Side-chain replacements in a nanobody against a Lichenihabitans response regulator

The target was a response regulator from Lichenihabitans, possibly a single domain of the full protein. The site lay across two helical stretches and nearby loops, where a hydrophobic patch adjoined a group of glutamates.

Target sequence: MDVRPTILVVDDEILLAEVACDIIDSAGMKAVFRRSIADALSYMAEHADNTVALFTDINLTSPMSGIELAVYVAEEWPHVAICVTSGISLDRPTRIPDKASFLTKPWRHEDILVFAETACGQPKAAG

Starting nanobody sequence: QVQLQESGGGLVQPGGSLRLSCSASGSDIAIAIAGWYRQALGKQRELVANITRRGTADYIDSVKGRFTISRDNAKNMVYLQMNSLKPEDTAVYFCNAFIVPPSEGGKVKEYWGQGTQVTVSS

A model of the two together, with the target as the first chain:
Amino acid sequence: MDVRPTILVVDDEILLAEVACDIIDSAGMKAVFRRSIADALSYMAEHADNTVALFTDINLTSPMSGIELAVYVAEEWPHVAICVTSGISLDRPTRIPDKASFLTKPWRHEDILVFAETACGQPKAAG
Amino acid sequence: QVQLQESGGGLVQPGGSLRLSCSASGSDIAIAIAGWYRQALGKQRELVANITRRGTADYIDSVKGRFTISRDNAKNMVYLQMNSLKPEDTAVYFCNAFIVPPSEGGKVKEYWGQGTQVTVSS
């Protein structure tokens, strides 16, 4: 079984998501890719215990945005680190969770690595 | 089979009020995220308000202080109270929800209602 901590990547642009997933894999973590809010929520409902982070684009195929996904995940799974990314907004949106980080596209390789390593390096409380 | 049904639309004078309701049909369902969207003639569908399962609400700037989204989880209902209505609020209003049917092993699906017309006469 693959026991690596998982980072859930949510983006409707396949090529960009593959780049993010490759960077995450190169850091020794498991990347899981979903293209929609519904599929991301389905994944979290089943796999949240091993998911350490969410990396989501704001603009997805649903009229509901990645911001709403981020708020929901922050409320339901407080252990999950959150990064919200956008190719349109230059500034951090006011509606994302306070704990979330924000990255503008195009991101640097190092920005994704730092997010992934920080999310994975946090000690977890004993159960 | 899950379906969303809106009600409460109609014709109202500026400054008036309407309460929209969205009913999610089905047994043993859970609404995760719900929202109201609107589409004015010739325009793109836009967010109006969202609400999480725990009741955290958010609104677009043009409706803050006038509209209130709420939900009743026991009845699978989502509401939009619309006060101080303006002609620019005229649109078809759509209910949207992400729903977890308990029998589906946690699989979430996105649902849309058919819409209800709100017309604010100028």

Residues are numbered sequentially along each chain, not by an antibody scheme. All structures and outcomes here are a model's predictions, plausible but untested by experiment.

At the start, the nanobody's CDR3 laid Phe98 and Val108 on the patch formed by target Ile37, Ala38, Leu41 and Met64. CDR1 met target Met64 and Tyr72, while framework Tyr37 and Trp112 rested on target Pro63. CDR2 faced the target's charged side: Glu68, Glu75, Glu76 and Arg95. Each design was built from and compared with the current lead, initially this starting nanobody.

Design 1. With Ala34→Pro in CDR1, Asp58→Asn in CDR2, and Phe98→Met and Gly106→Tyr in CDR3, predicted affinity fell. Met98 reached the same hydrophobic residues as the phenylalanine, and Tyr106 only grazed target Ala45. The uncharged Asn58 stayed against target Arg95 but gave up the salt bridge, and Pro34 lost the alanine's light touch on target Met64. Nanobody Tyr37 also lost its hydrogen bond to the Met64 backbone, and Arg54 its salt bridge to target Glu76. These polar losses may explain the fall, though no single replacement can be blamed.

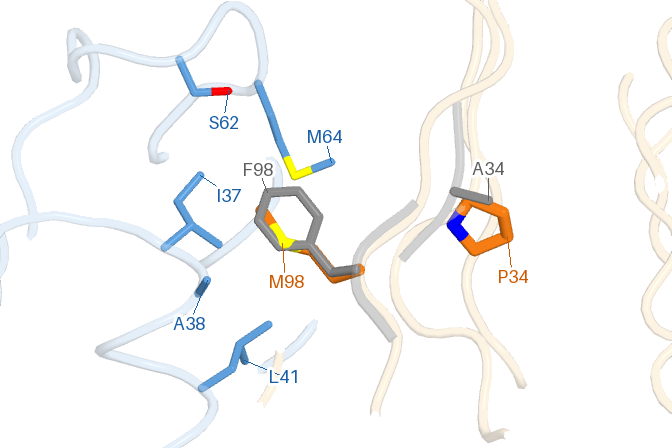
Phe98→Met and Ala34→Pro, with old side chains in gray, new ones in orange, and target Ile37, Ala38, Leu41, Ser62 and Met64 in blue. Here and below, any dashes link polar atoms that lie close in one sampled model; the description keeps to bonds found in a majority of the models.

Design 2. Gly106→Asn alone, in CDR3, was predicted to be neutral. The glycine had brushed target Ser42 and Ala45, whereas the asparagine lay against Ala45 and Glu46. Extra contact at this end of the helix apparently counted for little, and the starting nanobody remained the current lead.

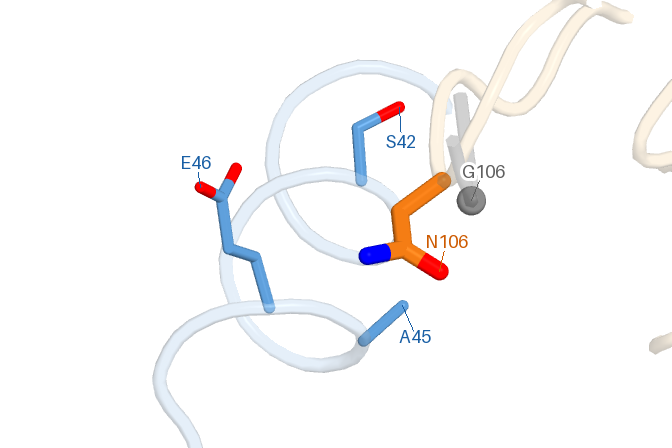
Gly106→Asn beside target Ser42, Ala45 and Glu46.

Design 3. Predicted affinity fell sharply when Asn50→Asp and Arg54→Trp in CDR2 were combined with Phe98→Tyr and Lys107→Asp in CDR3. The nanobody could not be placed reliably, so only the old contacts offer clues. Asn50 had hydrogen-bonded to target Glu68, which an aspartate would be expected to repel, and Arg54 had paired with target Glu76. The set also made the nanobody more negative opposite an acidic surface and added a hydroxyl to a ring that had sat among hydrophobic residues.

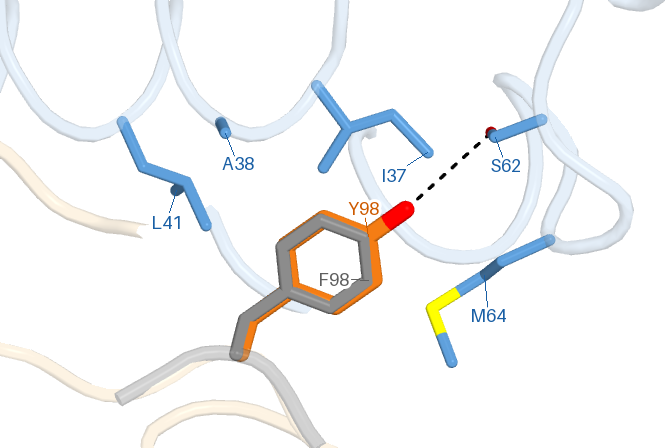
Phe98→Tyr with target Ile37, Ala38, Leu41, Ser62 and Met64.

Design 4. Ala32→Leu in CDR1, together with Phe98→Leu, Gly106→Asn and Lys109→Arg in CDR3, was predicted to be beneficial. Leu32 offered target Tyr72 a larger aliphatic surface than alanine had. Leu98 kept target Ile37 and Met64 but let go of Ala38 and Leu41, Asn106 again met target Ala45 and Glu46, and Arg109, like the lysine, only skimmed target Ala38. Nanobody Asp58 no longer sat near the like charge of target Glu68, although Tyr37 lost its hydrogen bond and Arg53 its salt bridge. Since Asn106 had been neutral alone, the leucines are plausible contributors, but neither was isolated. All four replacements passed into the current lead.

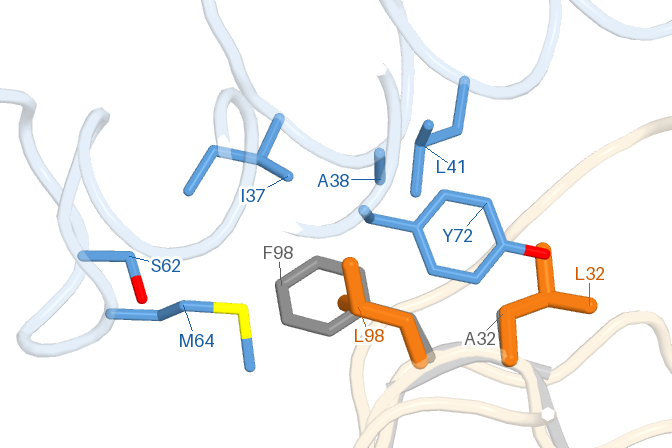
Phe98→Leu and Ala32→Leu among target Ile37, Ala38, Leu41, Met64 and Tyr72.

Design 5. Leu32→Trp in CDR1 came with Asn50→Arg, Asp58→Glu and Tyr59→Asp in CDR2, and predicted affinity fell steeply. The tryptophan reached beyond target Tyr72 to Leu41, Ala45 and Trp77, and Arg50 made a salt bridge to target Glu68 in place of a hydrogen bond. However, Glu58 lacked the aspartate's salt bridge to target Arg95, Asp59 made no lasting contact, and nanobody Leu98 came off target Ile37. The bulkier side chains may have gained their contacts at the expense of the surrounding fit.

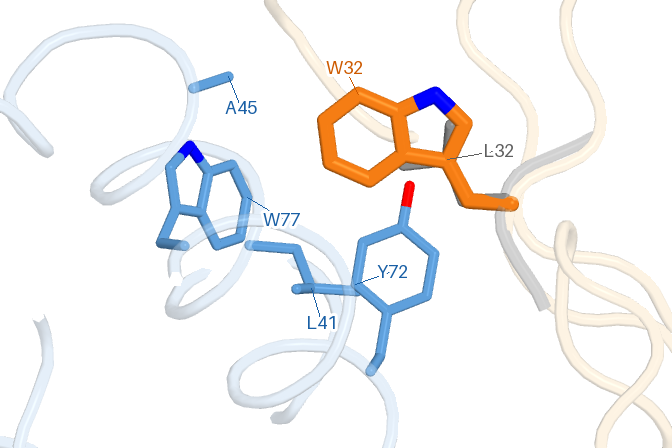
Leu32→Trp with target Leu41, Ala45, Tyr72 and Trp77.

Design 6. The single CDR2 replacement Thr52→Val was predicted to be deleterious. Threonine had rested against target Glu75 and hydrogen-bonded to it. Valine, similar in shape but with a methyl in place of the hydroxyl, contacted target Val71 and Tyr72 instead. Nanobody Leu32 picked up target Leu41, while Arg54 lost its packing against target Glu76. The simplest inference is that the hydroxyl's bond to the carboxylate was worth more than the added hydrophobic contact.

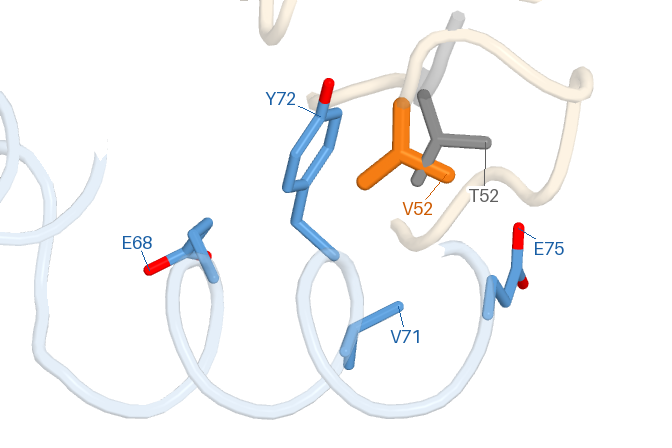
Thr52→Val near target Glu68, Val71, Tyr72 and Glu75.

Design 7. Ile33→Val in CDR1, Asn50→Trp and Tyr59→Phe in CDR2, and Arg109→Glu in CDR3 brought a large fall in predicted affinity. Val33 still met target Met64 and Tyr72, Glu109 stayed peripheral, and Phe59 gained a backbone hydrogen bond to target Arg95. Trp50 lay over target Glu68 and Val71 without the asparagine's hydrogen bond. Covering a carboxylate while removing its partner is generally costly, which makes position 50 a reasonable suspect among the four.

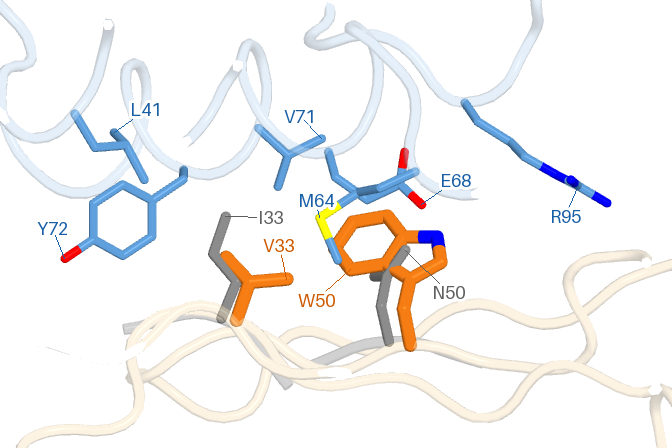
Ile33→Val and Asn50→Trp with target Met64, Glu68, Val71, Tyr72 and Arg95.

Design 8. With Asp58→Tyr alone, in CDR2, predicted affinity rose. The aspartate had formed a salt bridge with target Arg95, whereas the tyrosine simply lay against that residue. An exposed ion pair often yields little because water competes for both partners, and an aromatic ring can offer an arginine a broad surface. Shedding a negative charge opposite an acidic site may also have helped. Tyr58 joined the current lead.

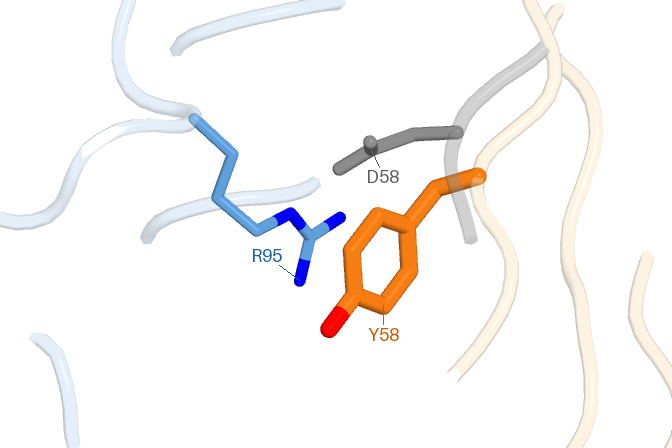
Asp58→Tyr next to target Arg95.

Design 9. Asn96→Lys, at the base of CDR3, was predicted to be strongly deleterious. The asparagine had hardly reached target Met64. The lysine formed a salt bridge with target Glu68, while nanobody Asn106 lost contact with target Glu46. These contacts do not explain so large a fall. Perhaps stripping water from a long, charged side chain within the interface cost more than the ion pair returned.

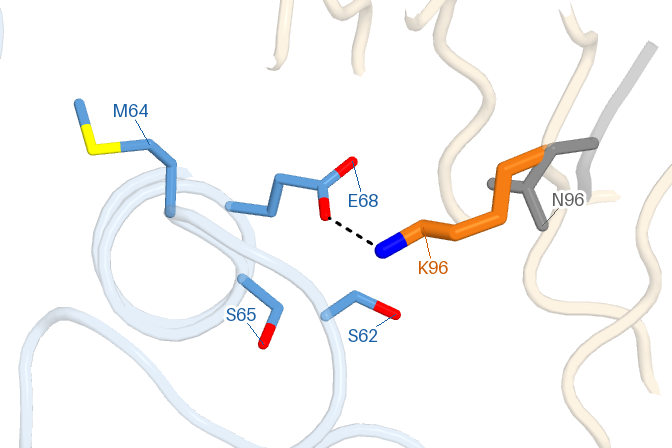
Asn96→Lys with target Ser62, Met64, Ser65 and Glu68.

Design 10. Asn106→Ala in CDR3 left predicted affinity essentially unchanged. Alanine touched target Ala45 and Glu46 just as asparagine had, suggesting that the amide added little here. That agreed with the earlier indifference between glycine and asparagine. The current lead kept Asn106.

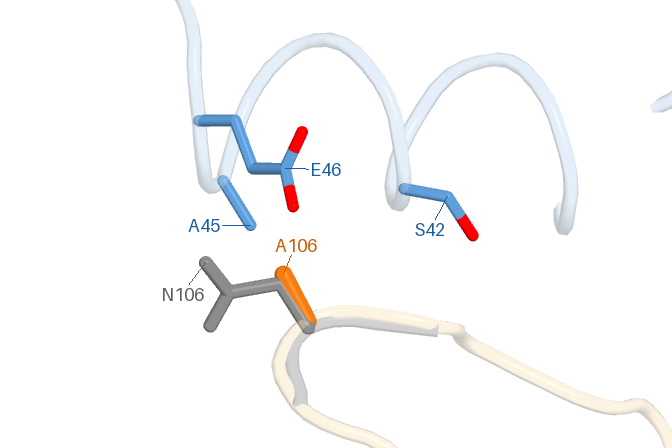
Asn106→Ala alongside target Ser42, Ala45 and Glu46.

Design 11. When Leu32→Arg and Ile33→Val in CDR1 were joined by Asn96→Phe and Arg109→Phe in CDR3, predicted affinity fell a long way. Arg32 remained on target Tyr72, and Val33 on target Met64 and Tyr72. Phe96 added contact with target Pro63 and Met64, while Phe109 lost the arginine's faint touch on target Ala38. Little was visibly lost, so the cause is unclear. A charge at position 32, a smaller side chain at 33 and crowding at 96 are all possibilities.

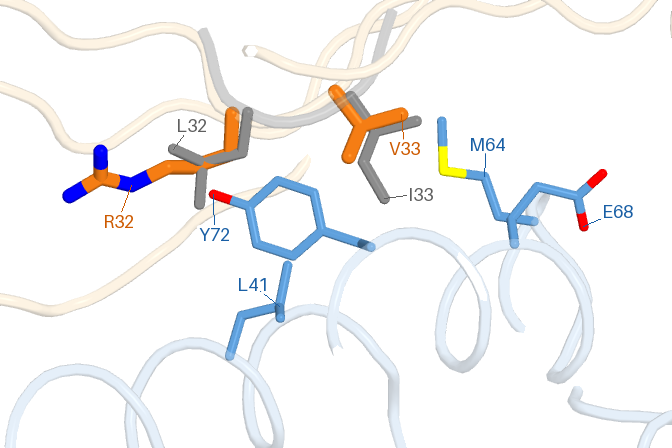
Ile33→Val and Leu32→Arg with target Leu41, Met64, Glu68 and Tyr72.

Design 12. The combination of Leu32→Ile in CDR1, Arg53→Lys in CDR2, and Leu98→Val and Val108→Ile in CDR3 was predicted to be highly deleterious. Ile32 kept target Tyr72, and Lys53 gained a salt bridge to target Glu76. But the shorter Val98 no longer reached target Ile37, Ile108 traded target Ala38 for closer contact with Ser42, and nanobody Ile33 came away from target Met64. Though each replacement was conservative, together they seem to have loosened the fit over the hydrophobic patch.

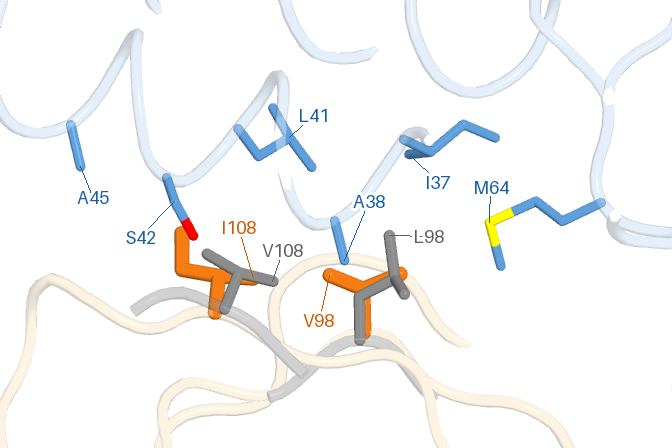
Val108→Ile and Leu98→Val with target Ile37, Ala38, Leu41, Ser42 and Met64.

Design 13. Arg54→Gly in CDR2 came with Val100→Ile, Pro101→Leu and Ser103→Gly in CDR3, and predicted affinity rose. Glycine gave up the arginine's salt bridge to target Glu76 and its hydrogen bond to the Glu75 backbone. Ile100 only brushed target Ala45, and positions 101 and 103 still made no lasting contact. The gains appeared elsewhere in the nanobody: Thr52 met target Tyr72, Leu98 reached target Ala38, and Asn106 exchanged its packing for a hydrogen bond to target Glu46. Altered loop flexibility may have let these residues settle better, but the credit cannot be divided. This design became the current lead.

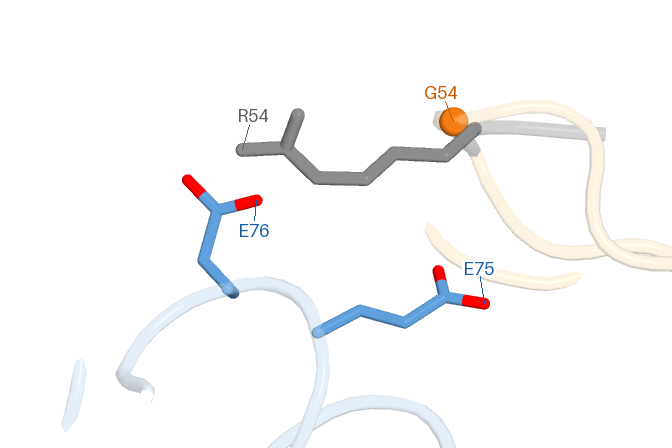
Arg54→Gly beside target Glu75 and Glu76.

Design 14. Arg53→Tyr in CDR2, with Asn106→Leu, Val108→Pro and Arg109→Ser in CDR3, made predicted affinity fall sharply. Positions 53 and 109 had little contact before or after. Proline, which has no backbone NH, lost the valine's backbone hydrogen bond to target Ser42 as well as its contact with Leu41, and Leu106 could not keep the hydrogen bond to target Glu46. Nanobody Leu32 and Leu98 also lost target Leu41 and Ile37, respectively, suggesting a poorer fit along that whole helix.

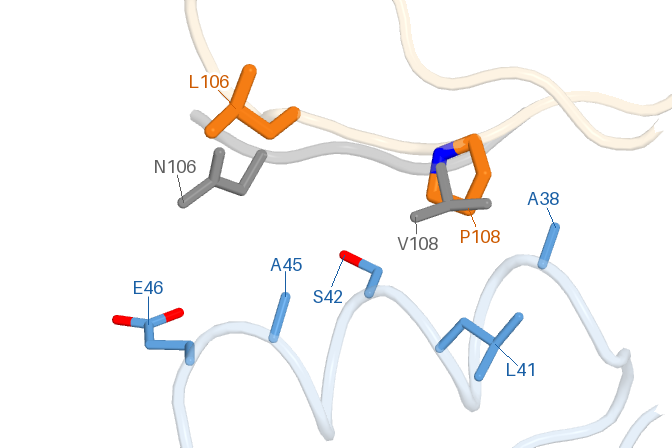
Val108→Pro and Asn106→Leu along target Ala38, Leu41, Ser42, Ala45 and Glu46.

Design 15. Leu32→Met in CDR1, Arg53→Thr and Tyr58→Gly in CDR2, and Val108→Asn in CDR3 were together predicted to be severely deleterious. No trustworthy arrangement of the complex emerged, so the new contacts are unknown. Glycine removed the ring that had lain on target Arg95, and asparagine put a polar group where valine had covered target Ala38 and Leu41. Disturbing both sides of the interface at once may have been too much.

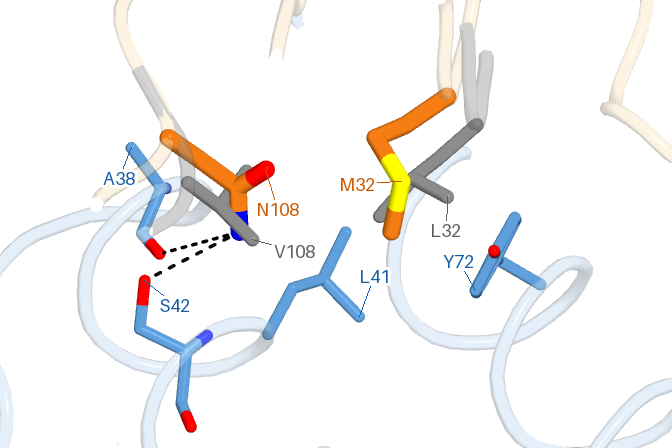
Val108→Asn and Leu32→Met with target Ala38, Leu41, Ser42 and Tyr72.

The best design overall was design 13, with a confidently modelled interface and a predicted affinity far above that of the start. It carried Ala32→Leu, Arg54→Gly, Asp58→Tyr, Phe98→Leu, Val100→Ile, Pro101→Leu, Ser103→Gly, Gly106→Asn and Lys109→Arg.

Final nanobody sequence: QVQLQESGGGLVQPGGSLRLSCSASGSDIAILIAGWYRQALGKQRELVANITRGGTAYYIDSVKGRFTISRDNAKNMVYLQMNSLKPEDTAVYFCNALIILPGEGNKVREYWGQGTQVTVSS

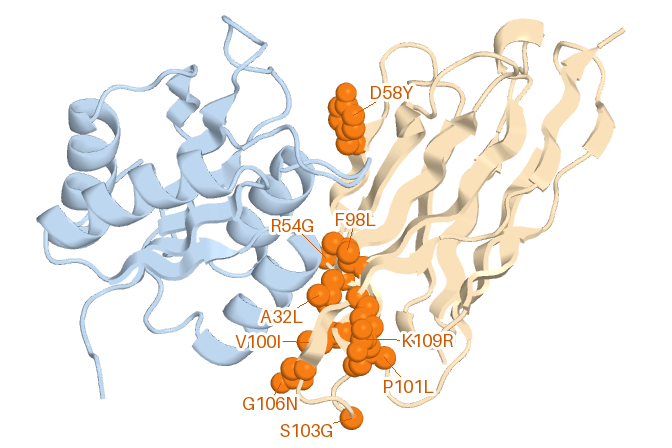
The whole final complex, with the target in pale blue, the nanobody in pale orange and the side chains that differ from the start as orange spheres.

On this target, the predictions favored medium-sized aliphatic side chains at the hydrophobic center: nanobody Leu32, Ile33, Leu98 and Val108 over target Ile37, Ala38, Leu41, Met64 and Tyr72, with the backbone at 108 free to bond to target Ser42. On the charged side, they favored small, neutral hydrogen-bonding residues, Asn50 for target Glu68 and Thr52 for target Glu75, and a tyrosine at 58 against target Arg95. Nanobody Tyr37 and Trp112 on target Pro63, Thr56 on target Glu75 and Glu110 on target Ser62 completed the interface but were never varied. Position 106 accepted glycine, alanine or asparagine about equally.

The predictions most clearly disfavored losing the hydroxyl at nanobody position 52 and placing lysine at 96. Judging from combined replacements only, they also argued against bulky or charged residues at 50, valine at 98, and proline or asparagine at 108. Salt bridges were a poor guide, since every rise in predicted affinity came with the loss of one, and the models appeared to prefer a close fit supported by neutral hydrogen-bond partners.